The site on this Alteromonadales acetyltransferase posed a mixed chemical problem. Aromatic and aliphatic side chains from strands and a loop lay beside a helix bearing arginine and lysine, whose charged tips sit on long hydrocarbon stems. A binder had to accommodate both the charge and the nonpolar surface.

Target sequence: MSFTKHYQAPNITDFMAIRNKVGWQNPAQSVVAKSLENSLFHICIEIDNTLVGYGRVVGDGAMYFYLLDIVVDPDFQSAGIGKSLMQEIERYLSKQITPGATVGLLAAHGKEAFYQQFGYQPRTGEPLGLGMCKFI

Starting minibinder, 64 residues: NNLTRAERIKILNDAIDKVHKKEDAALAELEKYPEGDPIAIALEAEIEAYQAKLTELYQLLRRQ

Predicted starting complex, target first:
Amino acid sequence: MSFTKHYQAPNITDFMAIRNKVGWQNPAQSVVAKSLENSLFHICIEIDNTLVGYGRVVGDGAMYFYLLDIVVDPDFQSAGIGKSLMQEIERYLSKQITPGATVGLLAAHGKEAFYQQFGYQPRTGEPLGLGMCKFI
Amino acid sequence: NNLTRAERIKILNDAIDKVHKKEDAALAELEKYPEGDPIAIALEAEIEAYQAKLTELYQLLRRQ
């Protein structure tokens, strides 16, 4: 079993399927396509032409970057795929980030320590306020 | 240009993989030298050039 990596947007059906597998809902396919098209960076990890890991970066390419859809196929957990996704994302960000830039994410429940290994810190309300989100 | 979109994507991914390998090798070599060593300084500049090239390649791939 060998991993392959590619850096273009994933096949949209495969992307929607891996999201469904981890319990995430998908909007209409046209909305998904637009969302993927507006990404700054994609990392796809495949085994035998099957998408088993994905992550992406969106943002303005300068001051604000947001990590999205960092997902590993549940059947391939514990194979280091999540670490590989983050290593590729951090490599991409390493040239994009200048002092003063912000990189954010919303961690899945229970995954906060995973992201802390890469230098992400939960906002605790001091000295900066908590993260905020709104579900539509 | 007479390449298909799929052929252009393949070429760009292959180029990215090659630059990643060069960057990884340079990073591994950099670990052998103390900060400020002339060799370390040259390696840091090389790594920065690889990172700039990767930025260009990612942008080209996004436009496919």

All structures and binding effects described here were predicted by computation, and none is an experimental finding.

The starting design used two helices. On binder helix 1, I9, N13, I16 and H20 lay along target H6, Y7 and Q8, while H20, E23 and D24 engaged target R91. On helix 2, binder E48 and Q51 met target K95, binder Y58 rested against target Y7, F41 and Y92, and binder R62 reached target L40. Each variant was made from the best design so far, called the template, and compared with it. All mutations were in the binder.

## Variant 1: H20D, R62K

H20D with R62K ranked worse. Binder H20 had packed against target Y7 and R91 and hydrogen-bonded to both, while binder R62 had leaned on target L40. Aspartate could in principle pair with arginine, but it offers less packing surface than a histidine ring. The variant could not be placed reliably on the target, so that explanation remained an inference.

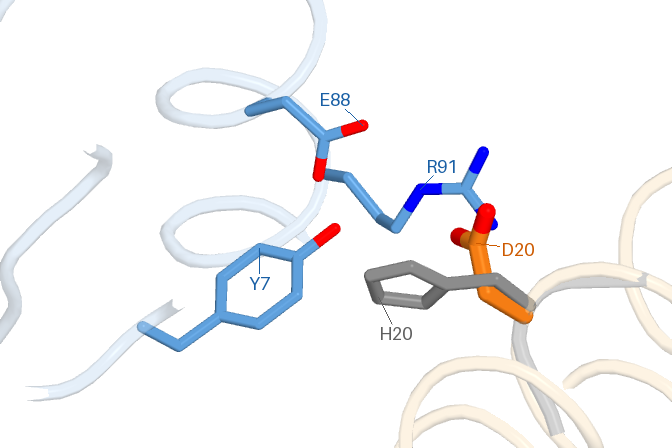
H20D overlaid on the template's pose, with the old side chain gray, the new one orange, and target Y7, E88 and R91 blue. Only one of the repeated predictions is pictured each time, with dashes for its possible hydrogen bonds; only those that persist from model to model count as bonds in the text.

## Variant 2: A52W, R62W

Predicted affinity decreased with A52W and R62W. Binder A52 had only grazed target K95, and binder R62 had lain against target L40. Two indoles may have been too bulky for these spots, but no dependable complex emerged to show a clash at either.

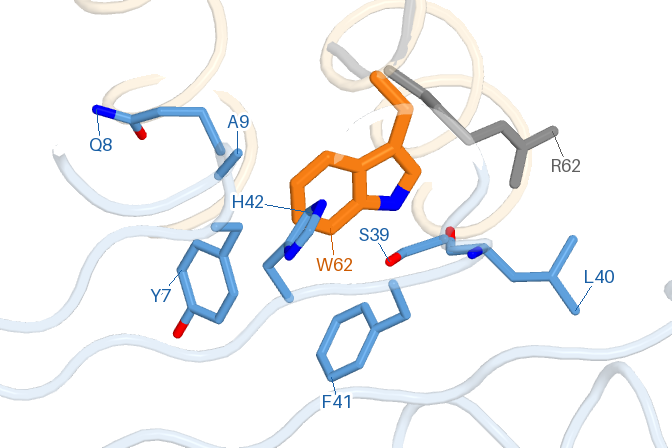
R62W overlaid on the template's pose, near target S39, L40, F41 and H42.

## Variant 3: H20Y

H20Y alone gave a predicted loss. Tyrosine kept an aromatic ring beside target Y7 and R91, but it is longer than histidine and puts its polar group elsewhere. A poor fit was plausible, although the new contacts were uncertain.

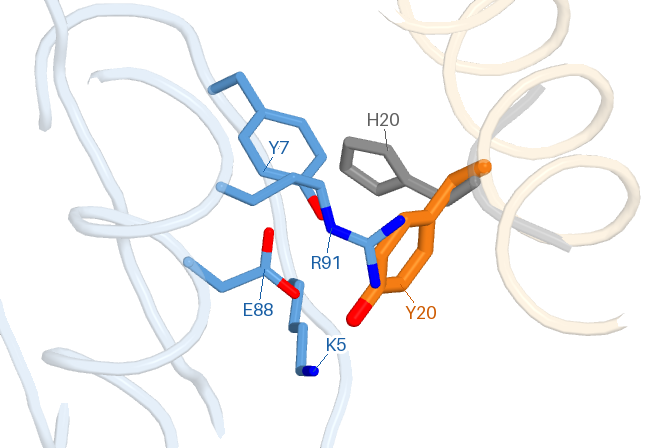
H20Y superimposed on the template's pose, with target K5, Y7, E88 and R91.

## Variant 4: I9F

The I9F variant ranked worse. Binder I9, early in helix 1, had packed against target Q8. Phenylalanine is also hydrophobic, so its size or flat shape was the likelier difficulty, though the model settled on no clear binding mode.

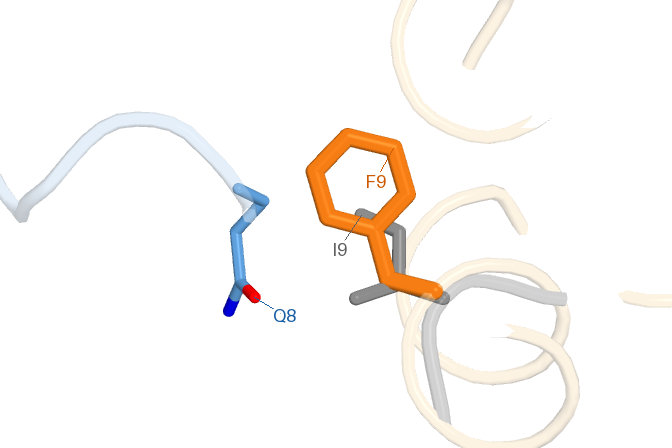
I9F overlaid on the template's pose beside target Q8.

## Variant 5: I9K, H20D, Q51E, T55S

Combining I9K, H20D, Q51E and T55S decreased predicted affinity. The original residues had contacted target Q8, the Y7/R91 pair, K95 and Q96, respectively. Adding acids opposite a basic helix did not yield a trustworthy complex here, and the loss could not be assigned to any one mutation.

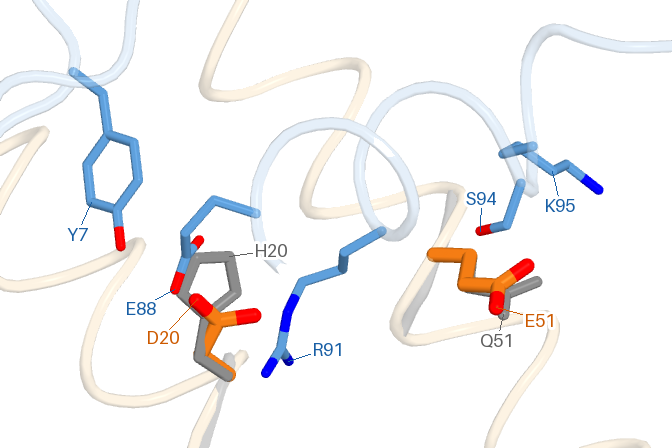
H20D and Q51E laid onto the template's pose, with target Y7, E88, R91, S94 and K95.

## Variant 6: E23P

E23P produced a predicted loss. Binder E23 had formed a salt bridge with target R91. Proline removes that charge and lacks the backbone NH that a helix uses for hydrogen bonding. Either effect could have mattered, and the variant's placement was unresolved.

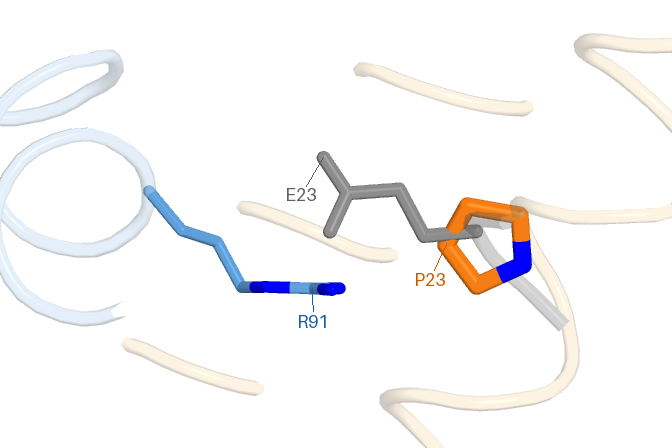
E23P overlaid on the template's pose beside target R91.

## Variant 7: A52K, R62S

With A52K and R62S, the design ranked worse. The new lysine brought positive charge to a position near target K95, while serine removed the long stem that had touched target L40. Repulsion and lost packing were both possible, but the modelled complex was too uncertain to distinguish them.

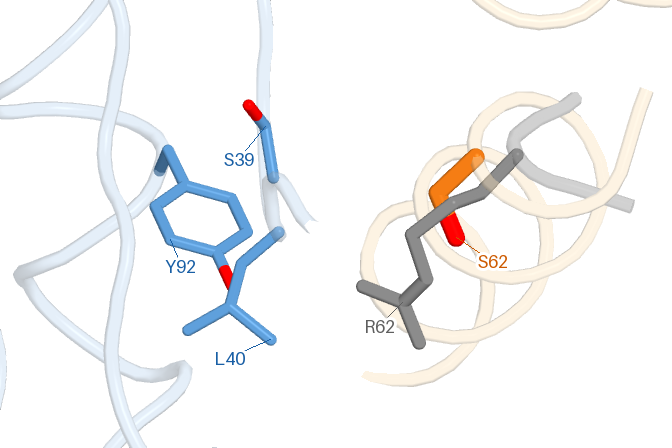
R62S with target S39, L40 and Y92.

## Variant 8: E23L

Predicted affinity fell with E23L, and no reliable binding geometry was found. Leucine suits a helix well but cannot form a salt bridge with target R91. Read alongside E23P, this suggested that the carboxylate itself mattered at binder position 23.

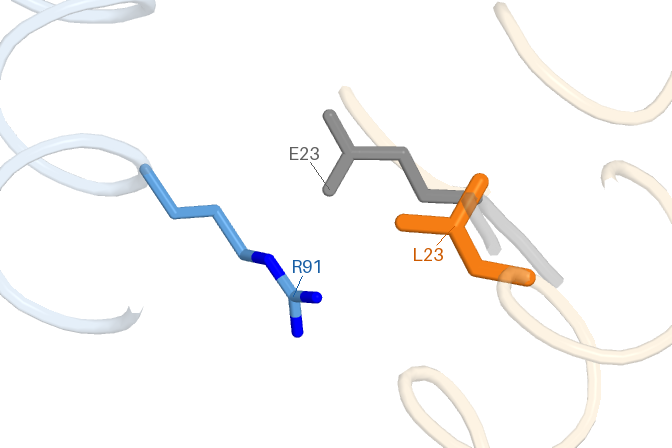
E23L beside target R91.

## Variant 9: H20D

On its own, H20D ranked worse. It was therefore sufficient for a predicted loss, although that did not clear its companions in variants 1 and 5. The new contacts could not be trusted, but a short acid apparently did not compensate for histidine's interactions with target Y7 and R91.

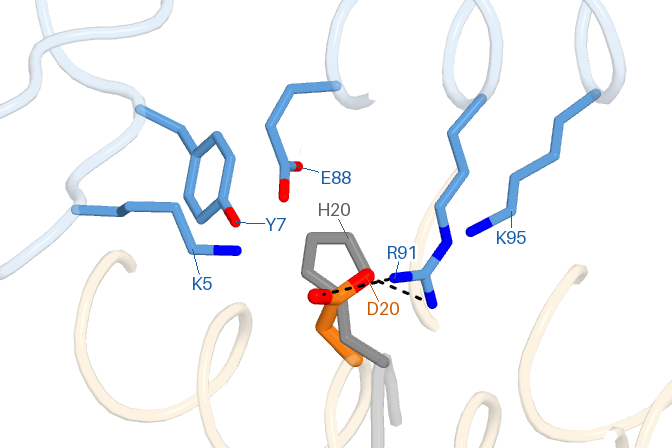
H20D among target K5, Y7, E88, R91 and K95.

## Variant 10: K18E, H20D, E48Q, T55N

A predicted loss followed K18E, H20D, E48Q and T55N. Besides repeating H20D, this set neutralized the salt-bridge partner of target K95 and replaced the threonine that had hydrogen-bonded to target Q96. Binder K18 had made no lasting contact. The variant had no well-defined position on the target, and the effects could not be separated.

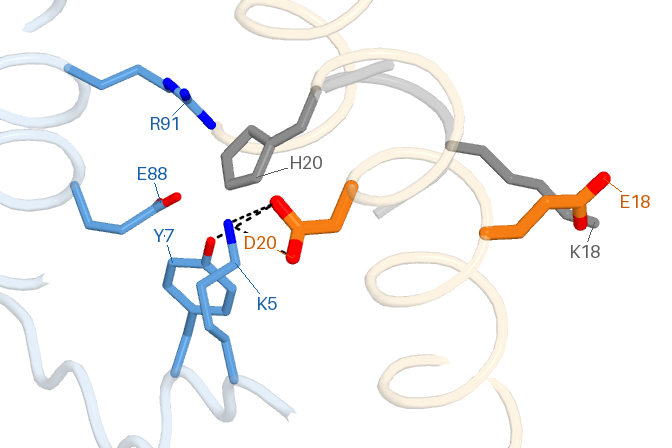
H20D and K18E, with target K5, Y7, E88 and R91.

## Variant 11: K21A

K21A lowered predicted affinity. Binder K21 had no persistent contact with the target, and alanine generally favors helices, yet the variant could not be placed with confidence. The contacts did not explain this result, which was a reason to read the other losses cautiously too.

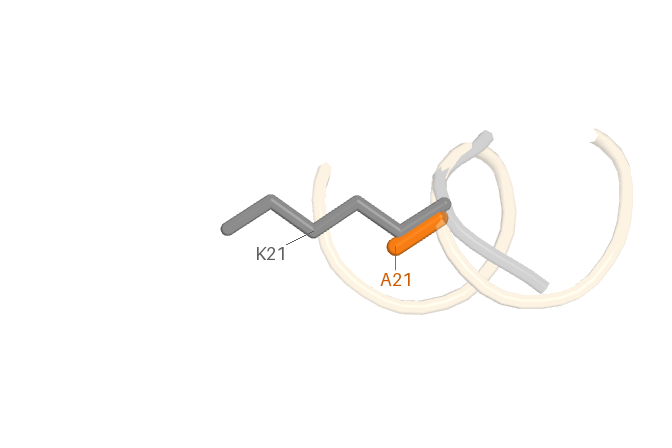
K21A overlaid on the template's pose, with no target residue near enough to draw.

## Variant 12: I16H, Q51I

The pair I16H and Q51I ranked worse. Binder I16 had packed against target Y7, and binder Q51 against target K95. Histidine made the first position more polar, while isoleucine put a branch close to the backbone at the second. Either might have disturbed packing, but there was no dependable structure to check.

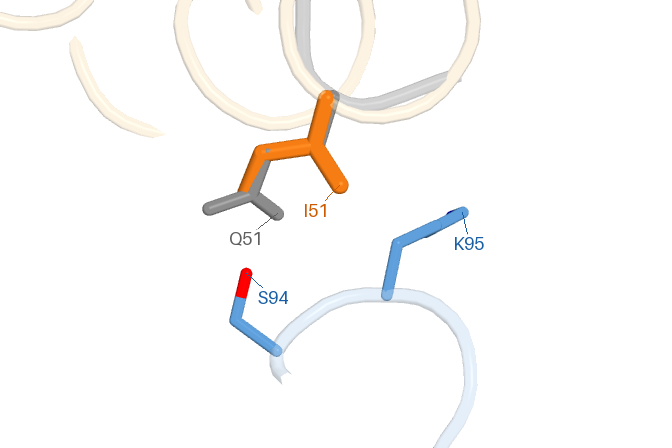
Q51I superimposed on the template's pose, near target S94 and K95.

## Variant 13: D24N

D24N resulted in a predicted loss. Asparagine nearly preserves aspartate's shape but lacks the charge behind its salt bridge with target R91. Although the new arrangement was uncertain, this conservative swap pointed to a role for negative charge at binder position 24.

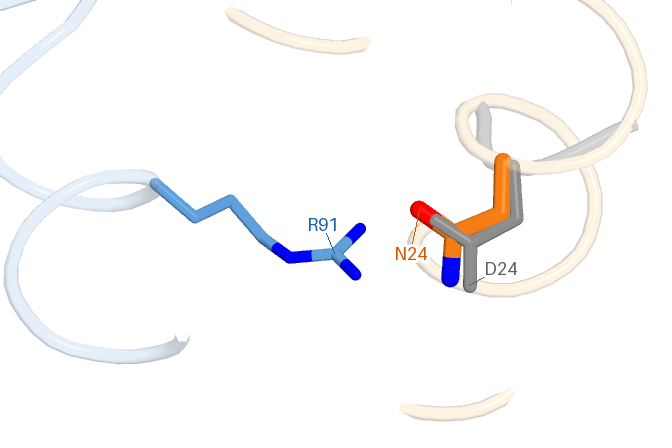
D24N laid onto the template's pose beside target R91.

## Variant 14: H20Q, R63K

Together, H20Q and R63K decreased predicted affinity. Binder R63 had not consistently touched the target, so suspicion fell on position 20, without proof. Glutamine can donate and accept hydrogen bonds, but offering that to target Y7 and R91 produced no convincing complex.

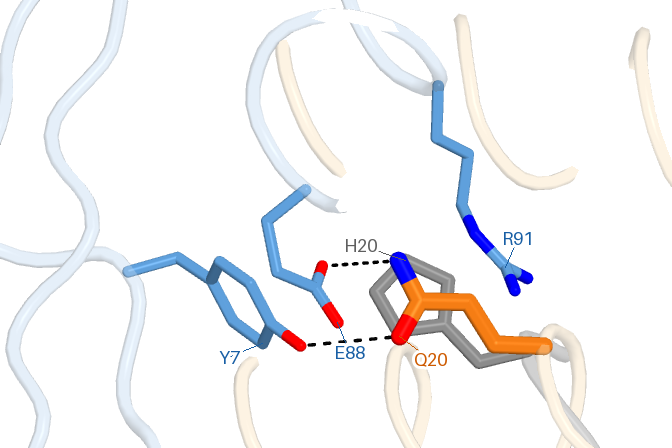
H20Q with target Y7, E88 and R91.

## Variant 15: N13R, D24N, Q51I, R62N

The variant carrying N13R, D24N, Q51I and R62N ranked worse. Binder N13 had rested on target H6 and hydrogen-bonded to target Q8 and the Y7 backbone, an arrangement that a long arginine would probably struggle to copy. However, D24N had already lost alone, the partners of target K95 and L40 also changed, and the resulting contacts were unclear.

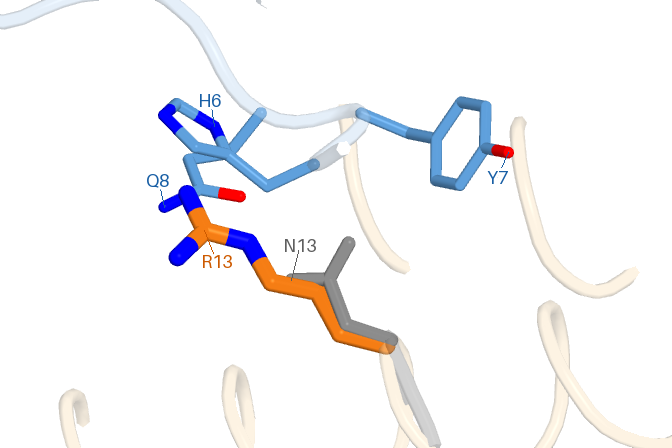
N13R overlaid on the template's pose, with target H6, Y7 and Q8.

## Variant 16: H20I

H20I ranked far better and became the template. Binder I20 still packed against target Y7 and R91, although histidine's hydrogen bonds were gone. The likely lesson was that this spot, between a tyrosine ring and an arginine stem, favored a compact hydrophobic side chain. That fitted the earlier substitutions, since aspartate and glutamine are polar and tyrosine is much larger.

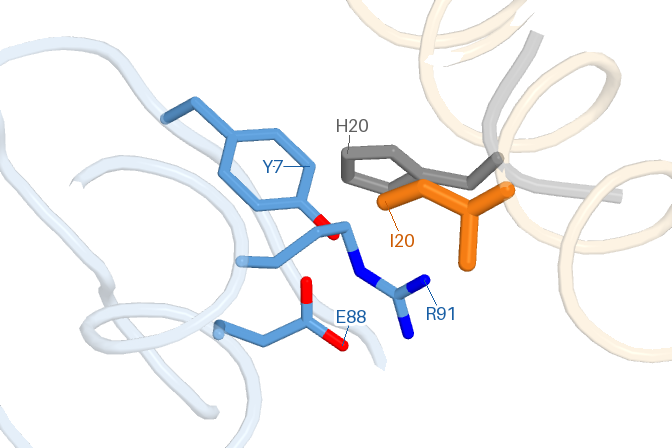
H20I with target Y7, E88 and R91.

## Variant 17: N13S, I16V, I20W, R62F

N13S, I16V, I20W and R62F brought a large predicted loss, so the H20I template stayed. Serine and valine shortened side chains facing the target's Y7 region, and tryptophan greatly enlarged position 20. Phenylalanine could not reproduce a hydrogen bond that binder R62 made to the target S39 backbone in this template. Crowding at position 20 would agree with H20Y, but no reliable geometry or isolated mutation established it.

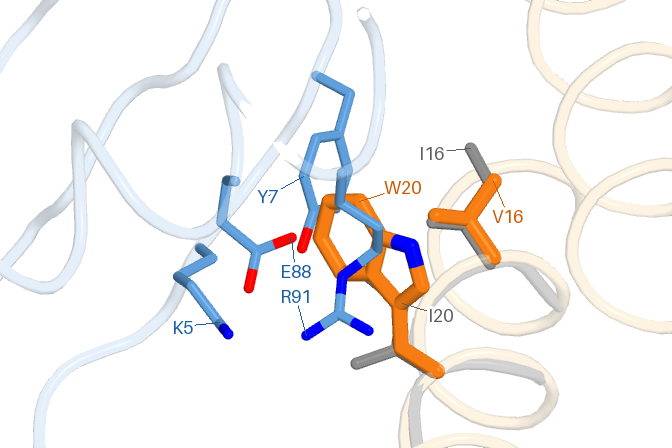
I20W and I16V overlaid on the template's pose, with target K5, Y7, E88 and R91.

## Variant 18: Q51L, L61V

Predicted affinity increased with Q51L and L61V, and both joined H20I in the template. The packing partners stayed the same: target K95 for binder L51, and target Y7 and Q8 for binder V61. Leucine may have matched the lysine's hydrocarbon stem better than glutamine, or the smaller valine may have fitted the loop more comfortably. Neither was tested alone. Isoleucine and glutamate at position 51 had appeared only alongside other mutations, so those losses did not settle the question.

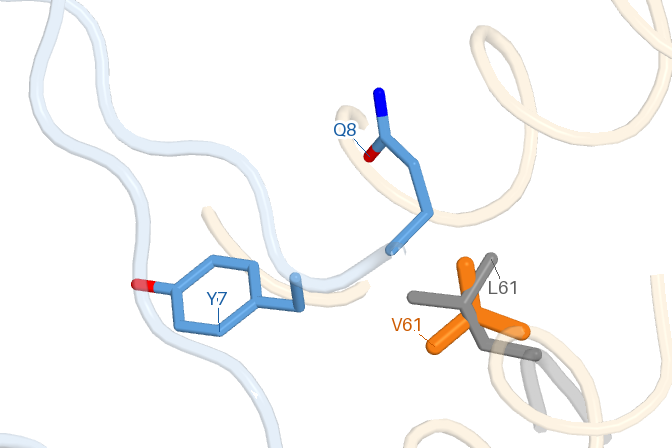
L61V beside target Y7 and Q8.

## Variant 19: N1S, D17S, Q59G, R62L

The set N1S, D17S, Q59G and R62L gave a predicted gain and was carried forward. Binder L62 kept the packing against target L40 while giving up the hydrogen bond to the target S39 backbone. Binder positions 1, 17 and 59 had no regular target contact before or after. A nonpolar match between two leucines was a reasonable explanation, but the other mutations could have contributed indirectly.

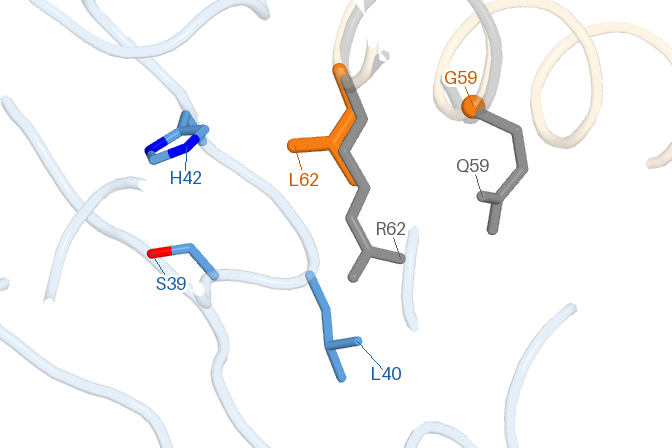
R62L and Q59G, with target S39, L40 and H42.

## The resulting design

Variant 19 was the best overall and ranked far better than the start, with a confidently predicted interface. It carried N1S, D17S, H20I, Q51L, Q59G, L61V and R62L.

Final sequence: SNLTRAERIKILNDAISKVIKKEDAALAELEKYPEGDPIAIALEAEIEAYLAKLTELYGLVLRQ

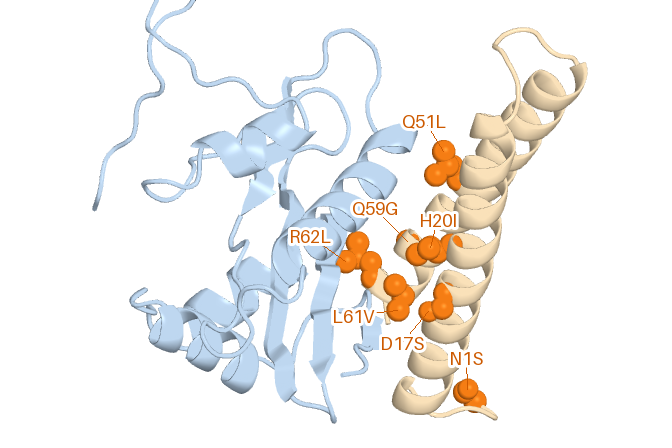
The whole final complex, with the target pale blue, the binder pale orange, and side chains that differ from the start as orange spheres.

## What the predictions favored

The predictions favored treating the target's basic residues as both charges and packing surfaces. Target R91 formed salt bridges with binder E23 and D24 while packing against binder I20 and L54. Target K95 likewise had an acid, binder E48, and a hydrophobic neighbor, binder L51. The clearest evidence supported a compact aliphatic residue at position 20 and acids at 23 and 24, because single mutations tested each.

Along the target's H6 to Q8 stretch, the best design used aliphatic I9, I16 and V61, with binder N13 supplying hydrogen bonds. Binder I20 no longer counted target Y7 among its contacts in that model. Binder Y58 covered target Y7, F41 and Y92, although it was never varied. Leucine was favored at binder 51 and at 62, opposite target L40, but only in combination with other changes.

The predictions argued against removing the acids facing target R91, placing phenylalanine at binder position 9, or using aspartate or tyrosine at position 20. With less certainty, that last warning extended to other polar or bulky side chains there.